The binder covered a mostly helical surface of Cmr5, a bacterial protein associated with the CRISPR type III-B/RAMP module. Leucines, alanines and tyrosines gave this surface its nonpolar patches, with polar side chains and several arginines among and around them. The binder was a helical miniprotein of 63 residues.

Target sequence: MSPESRKAVARKAAIRRWTRVRFGAAGFGVLRLPGGEAIDAGLAALAGGEETIESLLVSLAAPRLKREGVPIPRELFPNANSRLYRLLGRTSGDMAHARYLAWLRQATSFADACASARLTRGKNA

Starting binder sequence: MSKEEVKKLIKKILAKDPEYLKNIKKEFKEEYEYTKEDFGESGQSFEEFWFDMLKIWIEYRKK

Backbone model:
């Protein structure tokens, strides 16, 4: 396993540990938050340096997600709005507009659910 | 695709459905402003972002 692959594995493990500590579960999908599975996938992909719909979504929402206590990796994809739309255009054609907006709204719903649910976020984080 | 080619294709589309792009642009502008306020600054202005999206959209809507 390459040094870069070992770093990616370690980052993924750290994210799962922080999520368990802060939210009581190893992932947001297990907590059944709206969009939680997408955020889980995005965090894993970011930790691995992989550009996916989900990692781009997390990249563009990162400041808000950090405020909600989500353990966000340091390195994010720049220009995530345009990159996400481009990826959706390649896979969805005419549906790219509607899907882009739907993905953004899912990230918003997730963040609002975190704030509303009063999940276990350390006061001394 | 050059900027001039994009402009020509936009004119063709507007001739067939002048409200379609206007409505889509309005939705994206509203969402762009909301995400900027809530999620933070992006690396692009709205006009840069919209132009990139138009290029992609035109490429996948050609008939």
């Amino acid at each position: 396993m390459s040094p870069e692959s070992r770093k990616a594995v370690a980052r993924k493990a750290a994210i799962r540990r922080w999520t368990r500590v802060r939210f009581g579960a190893a992932g947001f999908g297990v907590l059944r938050l709206p969009g939680g599975e997408a955020i889980d996938a995005g965090l894993a992909a970011l930790a691995g340096g992989e550009e996916t719909i989900e990692s781009l979504l997390v990249s563009l929402a990162a400041p808000r997600l950090k405020r909600e206590g989500v353990p966000i990796p340091r390195e994010l994809f720049p220009n995530a709005n345009s990159r996400l739309y481009r990826l959706l255009g390649r896979t969805s054609g005419d549906m790219a507009h509607a899907r882009y907006l739907a993905w953004l709204r899912q990230a918003t719903s997730f963040a609002d659910a975190c704030a509303s649910a009063r999940l276990t976020r350390g006061k001394n984080a | 695709m050059s900027k001039e080619e994009v402009k020509k294709l936009i004119k063709k589309i507007l001739a067939k459905d002048p409200e379609y792009l206007k409505n889509i642009k309005k939705e994206f502008k509203e969402e762009y402003e909301y995400t900027k306020e809530d999620f933070g600054e992006s690396g692009q202005s709205f006009e840069e972002f919209w132009f990139d999206m138009l290029k992609i959209w035109i490429e996948y809507r050609k008939k």

All structures here were modeled, so every effect on binding is a prediction rather than a measurement. Each mutant was made from, and compared with, the best design up to that point, called the reference. Replacements always refer to the binder.

## Q44E and I56F

Combining Q44E with I56F gave a poorer predicted binder than the starting design. Q44, in the loop before helix 3, had rested against target N79 and hydrogen-bonded to target S82, while I56 in helix 3 lay against target Y85 and R86. Glutamate lacks glutamine's hydrogen-bond donor, and phenylalanine needs more room than isoleucine. Either might have mattered, but the mutant could not be placed reliably on the target, and both were dropped.

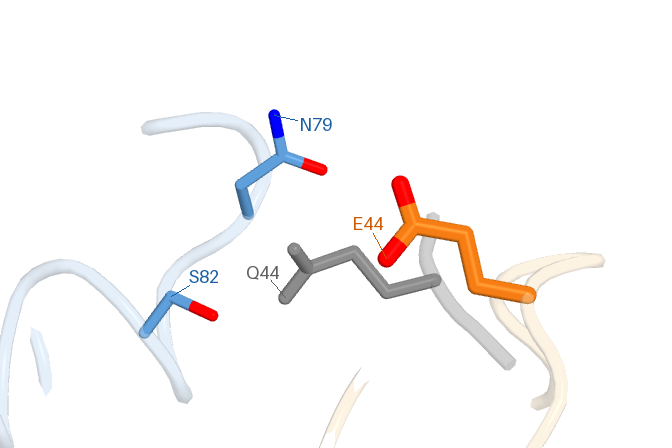
Q44E laid onto the earlier pose near target N79 and S82, with the old side chain gray, the new one orange and target residues blue. In every panel, a dashed line is a polar contact in that particular model; the discussion ignores those that don't recur across predictions.

## Q44I and W57F

The pairing of Q44I and W57F was computed to be unfavorable. Isoleucine could not supply the side-chain hydrogen bond that Q44 made to target S82, whereas W57 in helix 3 had only grazed target Y85. The loop replacement therefore seemed the likelier cause, although no dependable binding mode emerged to support this. The starting design remained the reference.

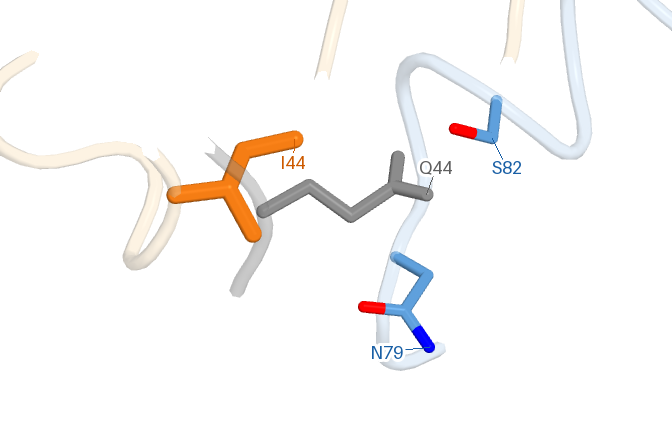
Q44I beside target N79 and S82.

## E27H and Y60R

With E27H and Y60R, the design became a better predicted binder. Near the end of helix 3, Y60 had lain against target G89 and G93; arginine instead formed a salt bridge with target D94. In helix 2, E27 had only brushed target L101, and histidine found no consistent partner.

Elsewhere, binder D38 gained a hydrogen bond to target T108, while binder I24, F28 and E31 lost contacts with target H97, Y100 and R105, respectively. The new charge pair was a plausible source of the gain, but neither replacement was tested alone. Both were carried forward.

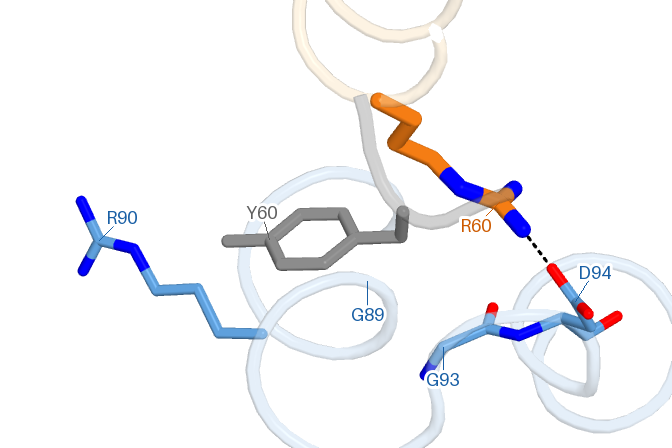
Y60R with target G89, R90, G93 and D94.

## D52E

D52E, in helix 3, was computed to be favorable. Aspartate had touched target S82 and hydrogen-bonded to it. Glutamate gave up that bond but stayed against S82 and formed a salt bridge with target R86, probably because its extra methylene let the same charge reach farther. Binder E31 also picked up a hydrogen bond to target H97. This mutant became the reference.

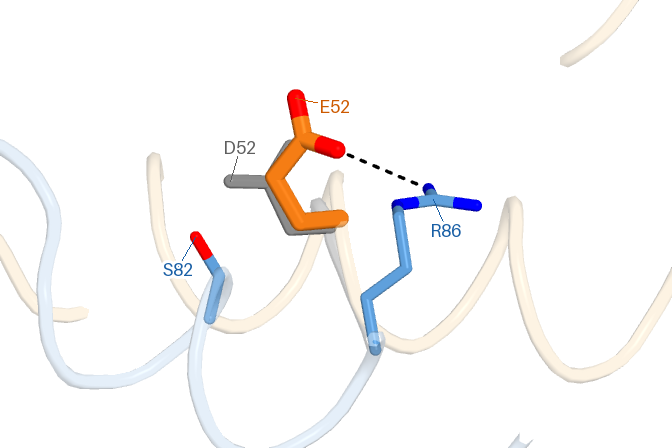
D52E beside target S82 and R86.

## F39V and R60E

The mutant carrying F39V and R60E was a far poorer predicted binder and was discarded. F39 in helix 2 had nestled among target L60, A61, L104, A107 and T108, its backbone hydrogen-bonded to that of target R64. In this reference, binder R60 donated a hydrogen bond to the backbone of target G93.

Valine would probably underfill the nonpolar patch, and glutamate would remove the donor while bringing negative charge near target D94. The mutant's placement was too uncertain to check either idea.

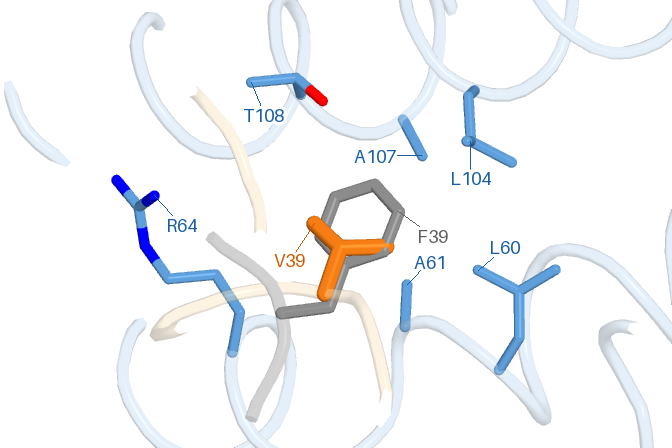
F39V among target L60, A61, R64, L104, A107 and T108.

## Y32W and E41K

Together, Y32W and E41K were computed to be strongly unfavorable. Position 32 in helix 2 only skimmed target N81 with either ring, and loop position 41 traded a faint contact with target P63 for one with target L60.

The binder as a whole shifted, however. It gained packing against target H97, Y100 and L104, but its E31, D38 and F39 lost their hydrogen bonds to target H97, T108 and R64, respectively. Those losses may have outweighed the new packing, though the local contacts did not explain the shift. Neither replacement was kept.

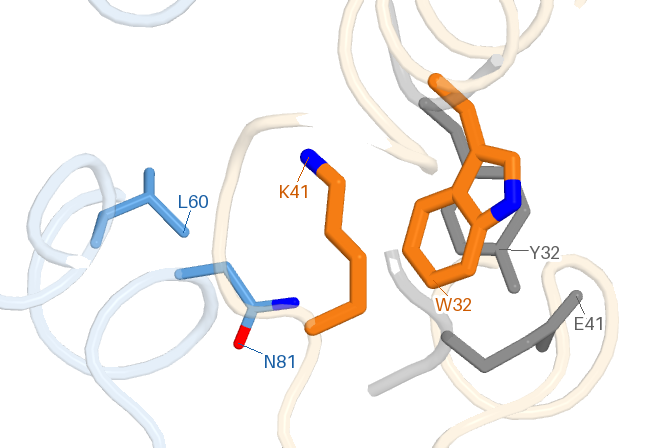
E41K and Y32W near target L60 and N81, with the old binder laid onto the new pose.

## T35E

T35E produced a much poorer predicted binder, leaving the reference unchanged. Threonine in helix 2 had sat against target L104. Glutamate kept that contact and added hydrogen bonds to target N81 and Y100, and binder F39 gained packing against target R64. Meanwhile, binder E31 lost its hydrogen bond to target H97, and binder D38 its salt bridge with target R64.

Stripping water from a carboxylate is costly, as is crowding it against other acids. With binder E31 and D38 each about a helical turn away, the new hydrogen bonds may not have repaid those costs in this design.

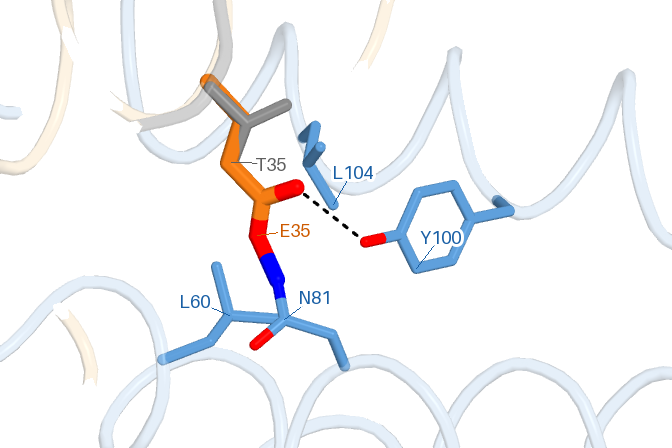
T35E with target L60, N81, Y100 and L104.

## Y32H and Q44Y

Introducing Y32H with Q44Y was computed to be unfavorable. Position 32 remained at the fringe of target N81. Q44 had touched target N79 and hydrogen-bonded to both the side chain and backbone of target S82, whereas tyrosine leaned on target L60 and N81 without those bonds.

Nearby packing rearranged, and binder S42 lost a hydrogen bond to target N81. Exchanging the loop's polar contacts for bulk may have been a poor trade, though Y32H could have contributed. The pair was set aside.

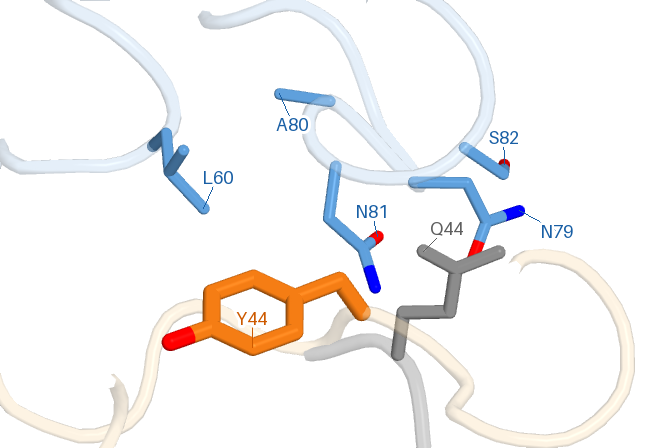
Q44Y with target L60, N79, A80, N81 and S82.

## E52Q

A poorer predicted binder resulted from E52Q. Glutamine still lay against target S82, but the salt bridge with target R86 became a hydrogen bond, and binder E31 lost its bond to target H97. Because the two side chains are almost the same size, this suggested that charge mattered here as well as reach. E52 stayed.

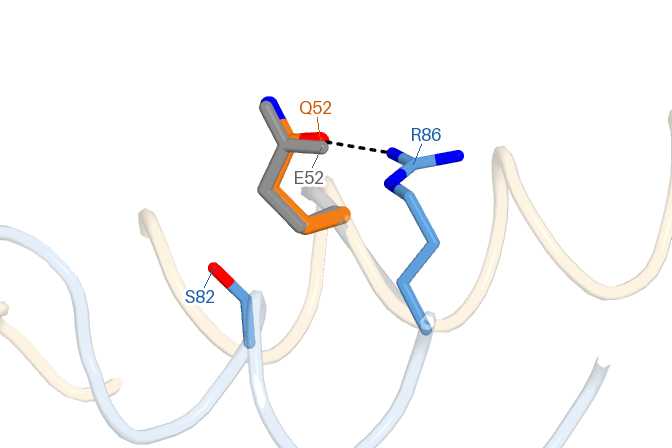
E52Q beside target S82 and R86.

## Y34I, E41S and W57F

The triple replacement Y34I, E41S and W57F was computed to be favorable. Positions 34 and 57 had no persistent target contact before or after, and position 41 stayed just within reach of target P63, so direct contacts did not explain the gain.

Elsewhere, binder D38 exchanged its salt bridge with target R64 for a hydrogen bond from its own backbone, binder F39 settled against that arginine, and binder Q44 bonded to the backbone of target N81. Smaller side chains may have allowed better seating. All three entered the reference, their separate effects unknown.

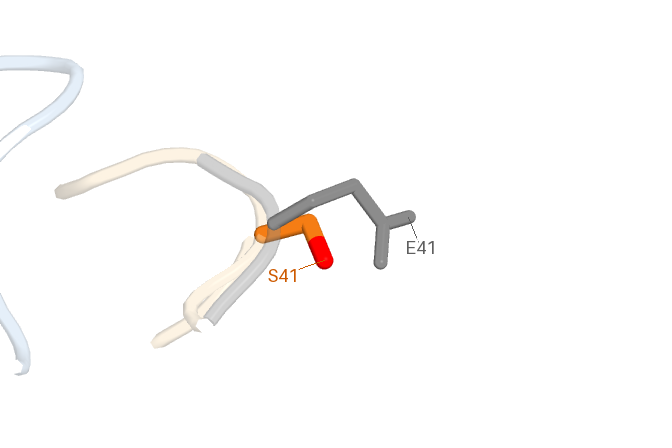
E41S, with no target residue close enough to be drawn.

## T35E next to I34

Made in the updated reference, T35E was computed to be highly unfavorable. Where threonine had touched only target L104, glutamate also pressed against target Y100 and hydrogen-bonded to it and to target N81. Binder E31 again lost its bond to target H97, and binder Q44 lost its bond to the backbone of target N81. The added contacts apparently did not make up for disturbing the neighbors, and threonine was retained.

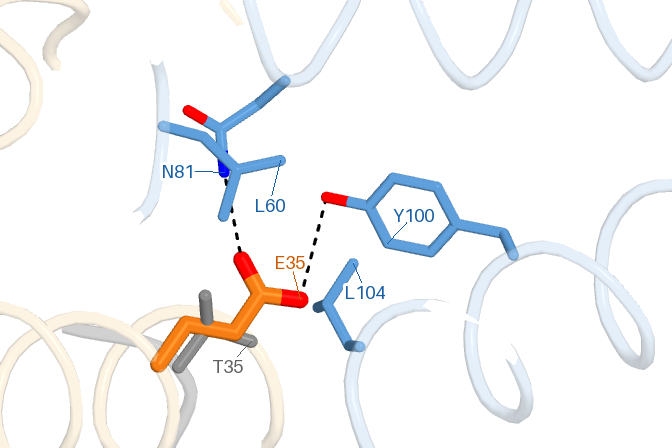
T35E among target L60, N81, Y100 and L104.

## E52I and I56V

E52I and I56V together made a far poorer predicted binder, and neither was adopted. Both original residues had engaged target R86, E52 through a salt bridge and I56 through packing, and E52 also touched target S82. Removing the charge and shortening the nearby nonpolar side chain probably undermined this part of helix 3's interface, but there was no trustworthy model of the new contacts.

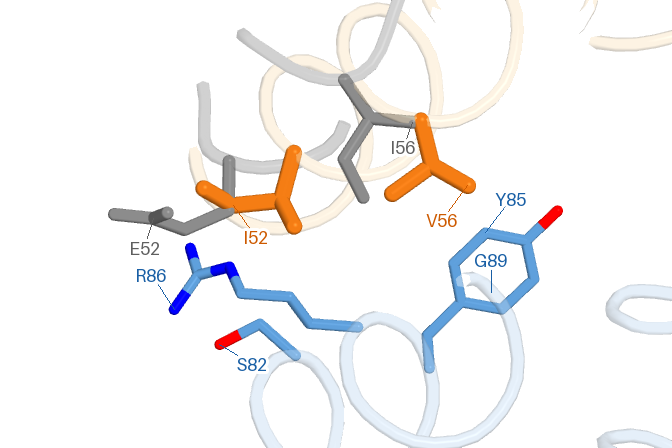
E52I and I56V with target S82, Y85, R86 and G89.

## Y20L

Y20L left predicted binding essentially unchanged. Neither tyrosine nor leucine at this helix 2 position made lasting contact with the target, consistent with a site outside the interface. The reference kept Y20.

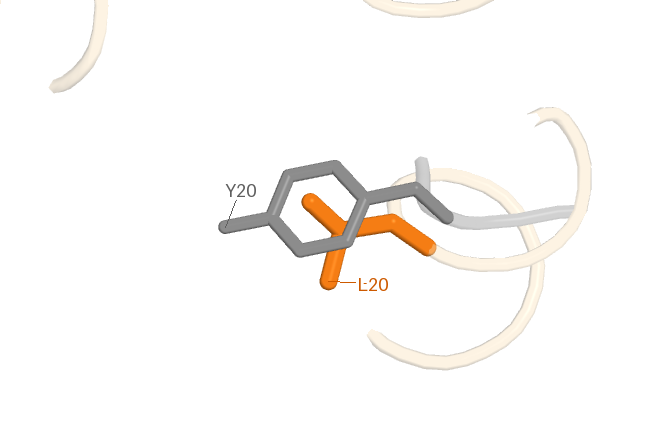
Y20L, with no target residue near enough to be shown.

## T35E and K55R

When T35E was joined by K55R, the result was a much poorer predicted binder. T35 had rested on target L104, and K55 in helix 3 had made only glancing contact with target R86. The mutant had no reliable placement from which to read contacts. T35E alone had been very costly in the same reference, so it could have accounted for the loss. Both replacements were rejected.

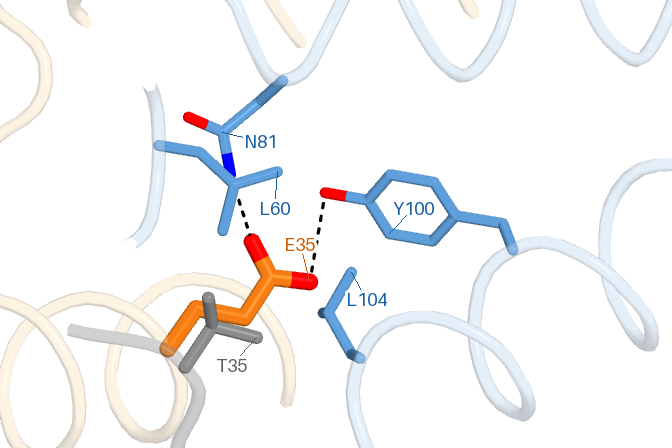
T35E near target L60, N81, Y100 and L104.

## Y20L and E31A

Pairing Y20L with E31A yielded a better predicted binder. Position 20 still had no regular target partner. E31 in helix 2 had hydrogen-bonded to target H97 and lain against it and target L101; alanine instead tucked against target Y100. Binder I24 and H27 gained packing against target H97, and H27 also reached target A98. Farther along the helix, binder T35 loosened from target L104, and binder D38 and F39 lost contacts with target R64.

Since Y20L alone had been neutral, E31A was the likely cause. A small, uncharged side chain may have let this stretch of helix approach the target's rings more closely. Both replacements were carried forward.

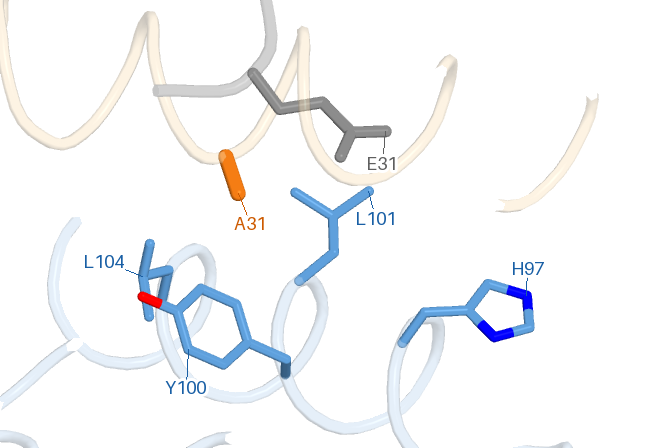
E31A with target H97, Y100, L101 and L104.

## N23R, Y32W and T35E

The combination of N23R, Y32W and T35E was computed to be about neutral and was not adopted. Position 23 in helix 2 lost a marginal contact with target H97, and position 32 had no stable partner either way. T35 now only brushed target L60 and L104, while glutamate packed against both and again hydrogen-bonded to target N81 and Y100. Binder S41 and M53 gained packing, and binder R60 lost its bond to target G93.

The earlier penalty of T35E thus appeared to depend on context. Removing the neighboring acid through E31A may have made it tolerable, although compensation by N23R or Y32W could not be excluded.

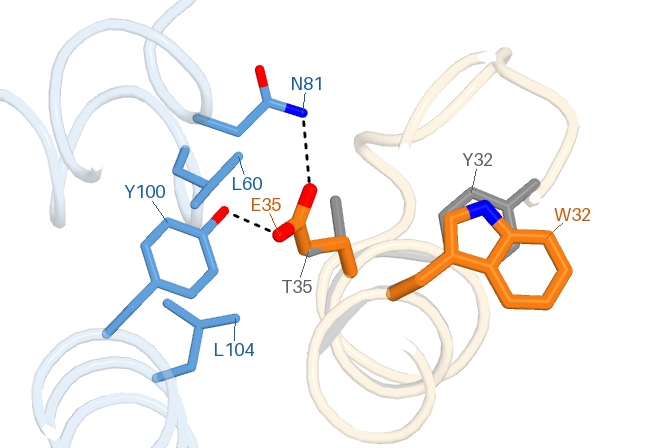
T35E and Y32W with target L60, N81, Y100 and L104.

## I24K

I24K was computed to be unfavorable. Isoleucine in helix 2 had lain against target H97, whereas lysine held no consistent contact. Binder H27 lost packing with target A98 and L101, as did binder F28 with target Y100, although binder T35 and F39 gained some farther along. A nonpolar residue at position 24 probably helped seat this part of the helix, and isoleucine was kept.

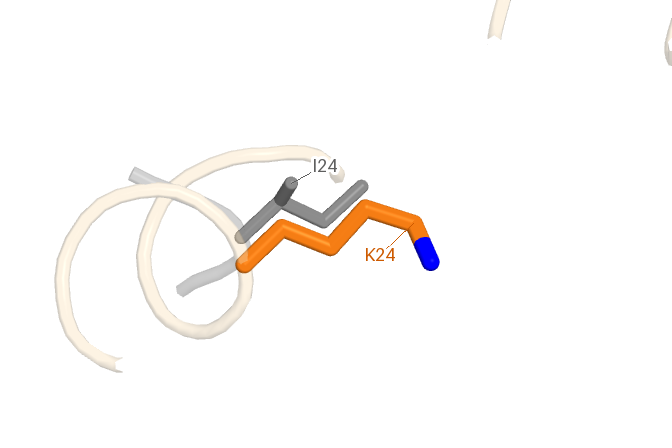
I24K, with the old binder laid onto the new pose and no target residue close enough to be drawn.

## I24V and K55R

With I24V and K55R, the mutant was neither a better nor a poorer predicted binder. Valine preserved the contact with target H97, suggesting that a smaller branched side chain sufficed. Position 55 had no steady partner as lysine or arginine. Binder E52 and M53 gained contacts with target S82 without evident benefit, and the reference stood.

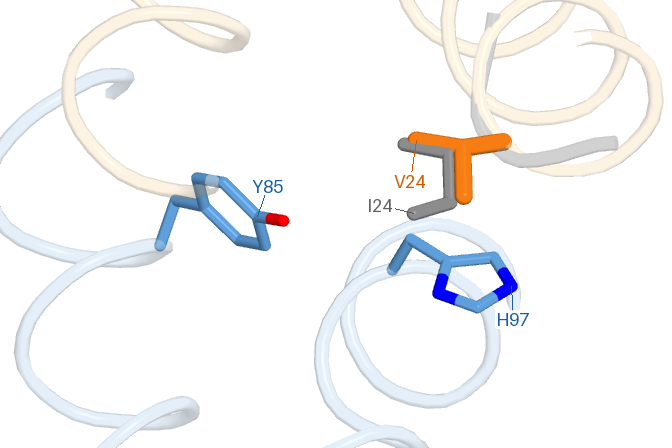
I24V with target Y85 and H97.

## The resulting design and what the target favored

The best design was the reference established by Y20L and E31A, which also carried E27H, Y34I, E41S, D52E, W57F and Y60R. It was a far better predicted binder than the start, with a confidently modeled interface.

Final binder sequence: MSKEEVKKLIKKILAKDPELLKNIKKHFKEAYEITKEDFGSSGQSFEEFWFEMLKIFIERRKK

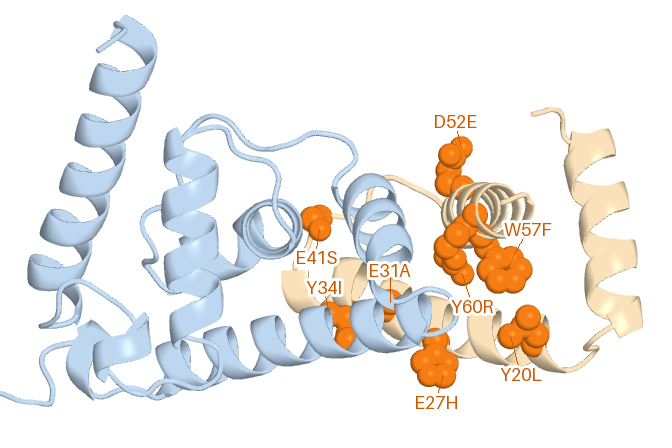
The whole final complex, with the target pale blue, the binder pale orange and side chains that differ from the start as orange spheres.

Along binder helix 2, the predictions favored closely fitting, largely nonpolar side chains. Isoleucine or valine at 24, the rings of H27 and F28, and a small residue at 31 covered the region around target H97, Y100 and L101. The large ring of F39 filled the patch formed by target L60, A61, L104 and A107. Beside it, binder D38, which was never varied, paired with target R64.

In the loop and helix 3, the favored designs had a hydrogen-bonding glutamine at 44 near target N81 and S82, isoleucine at 56 against target Y85 and R86, and arginine at 60 facing target G93 and D94. Glutamate was preferred to aspartate or glutamine at 52, although in the final model binder E59 supplied the salt bridge to target R86.

The predictions argued against lysine at 24, loss of the charge at 52, and glutamate at 35 while position 31 was also acidic. Shrinking F39, replacing Q44 or I56, putting lysine at 41 and reversing the charge at 60 also looked best avoided, though each was tested only alongside another replacement.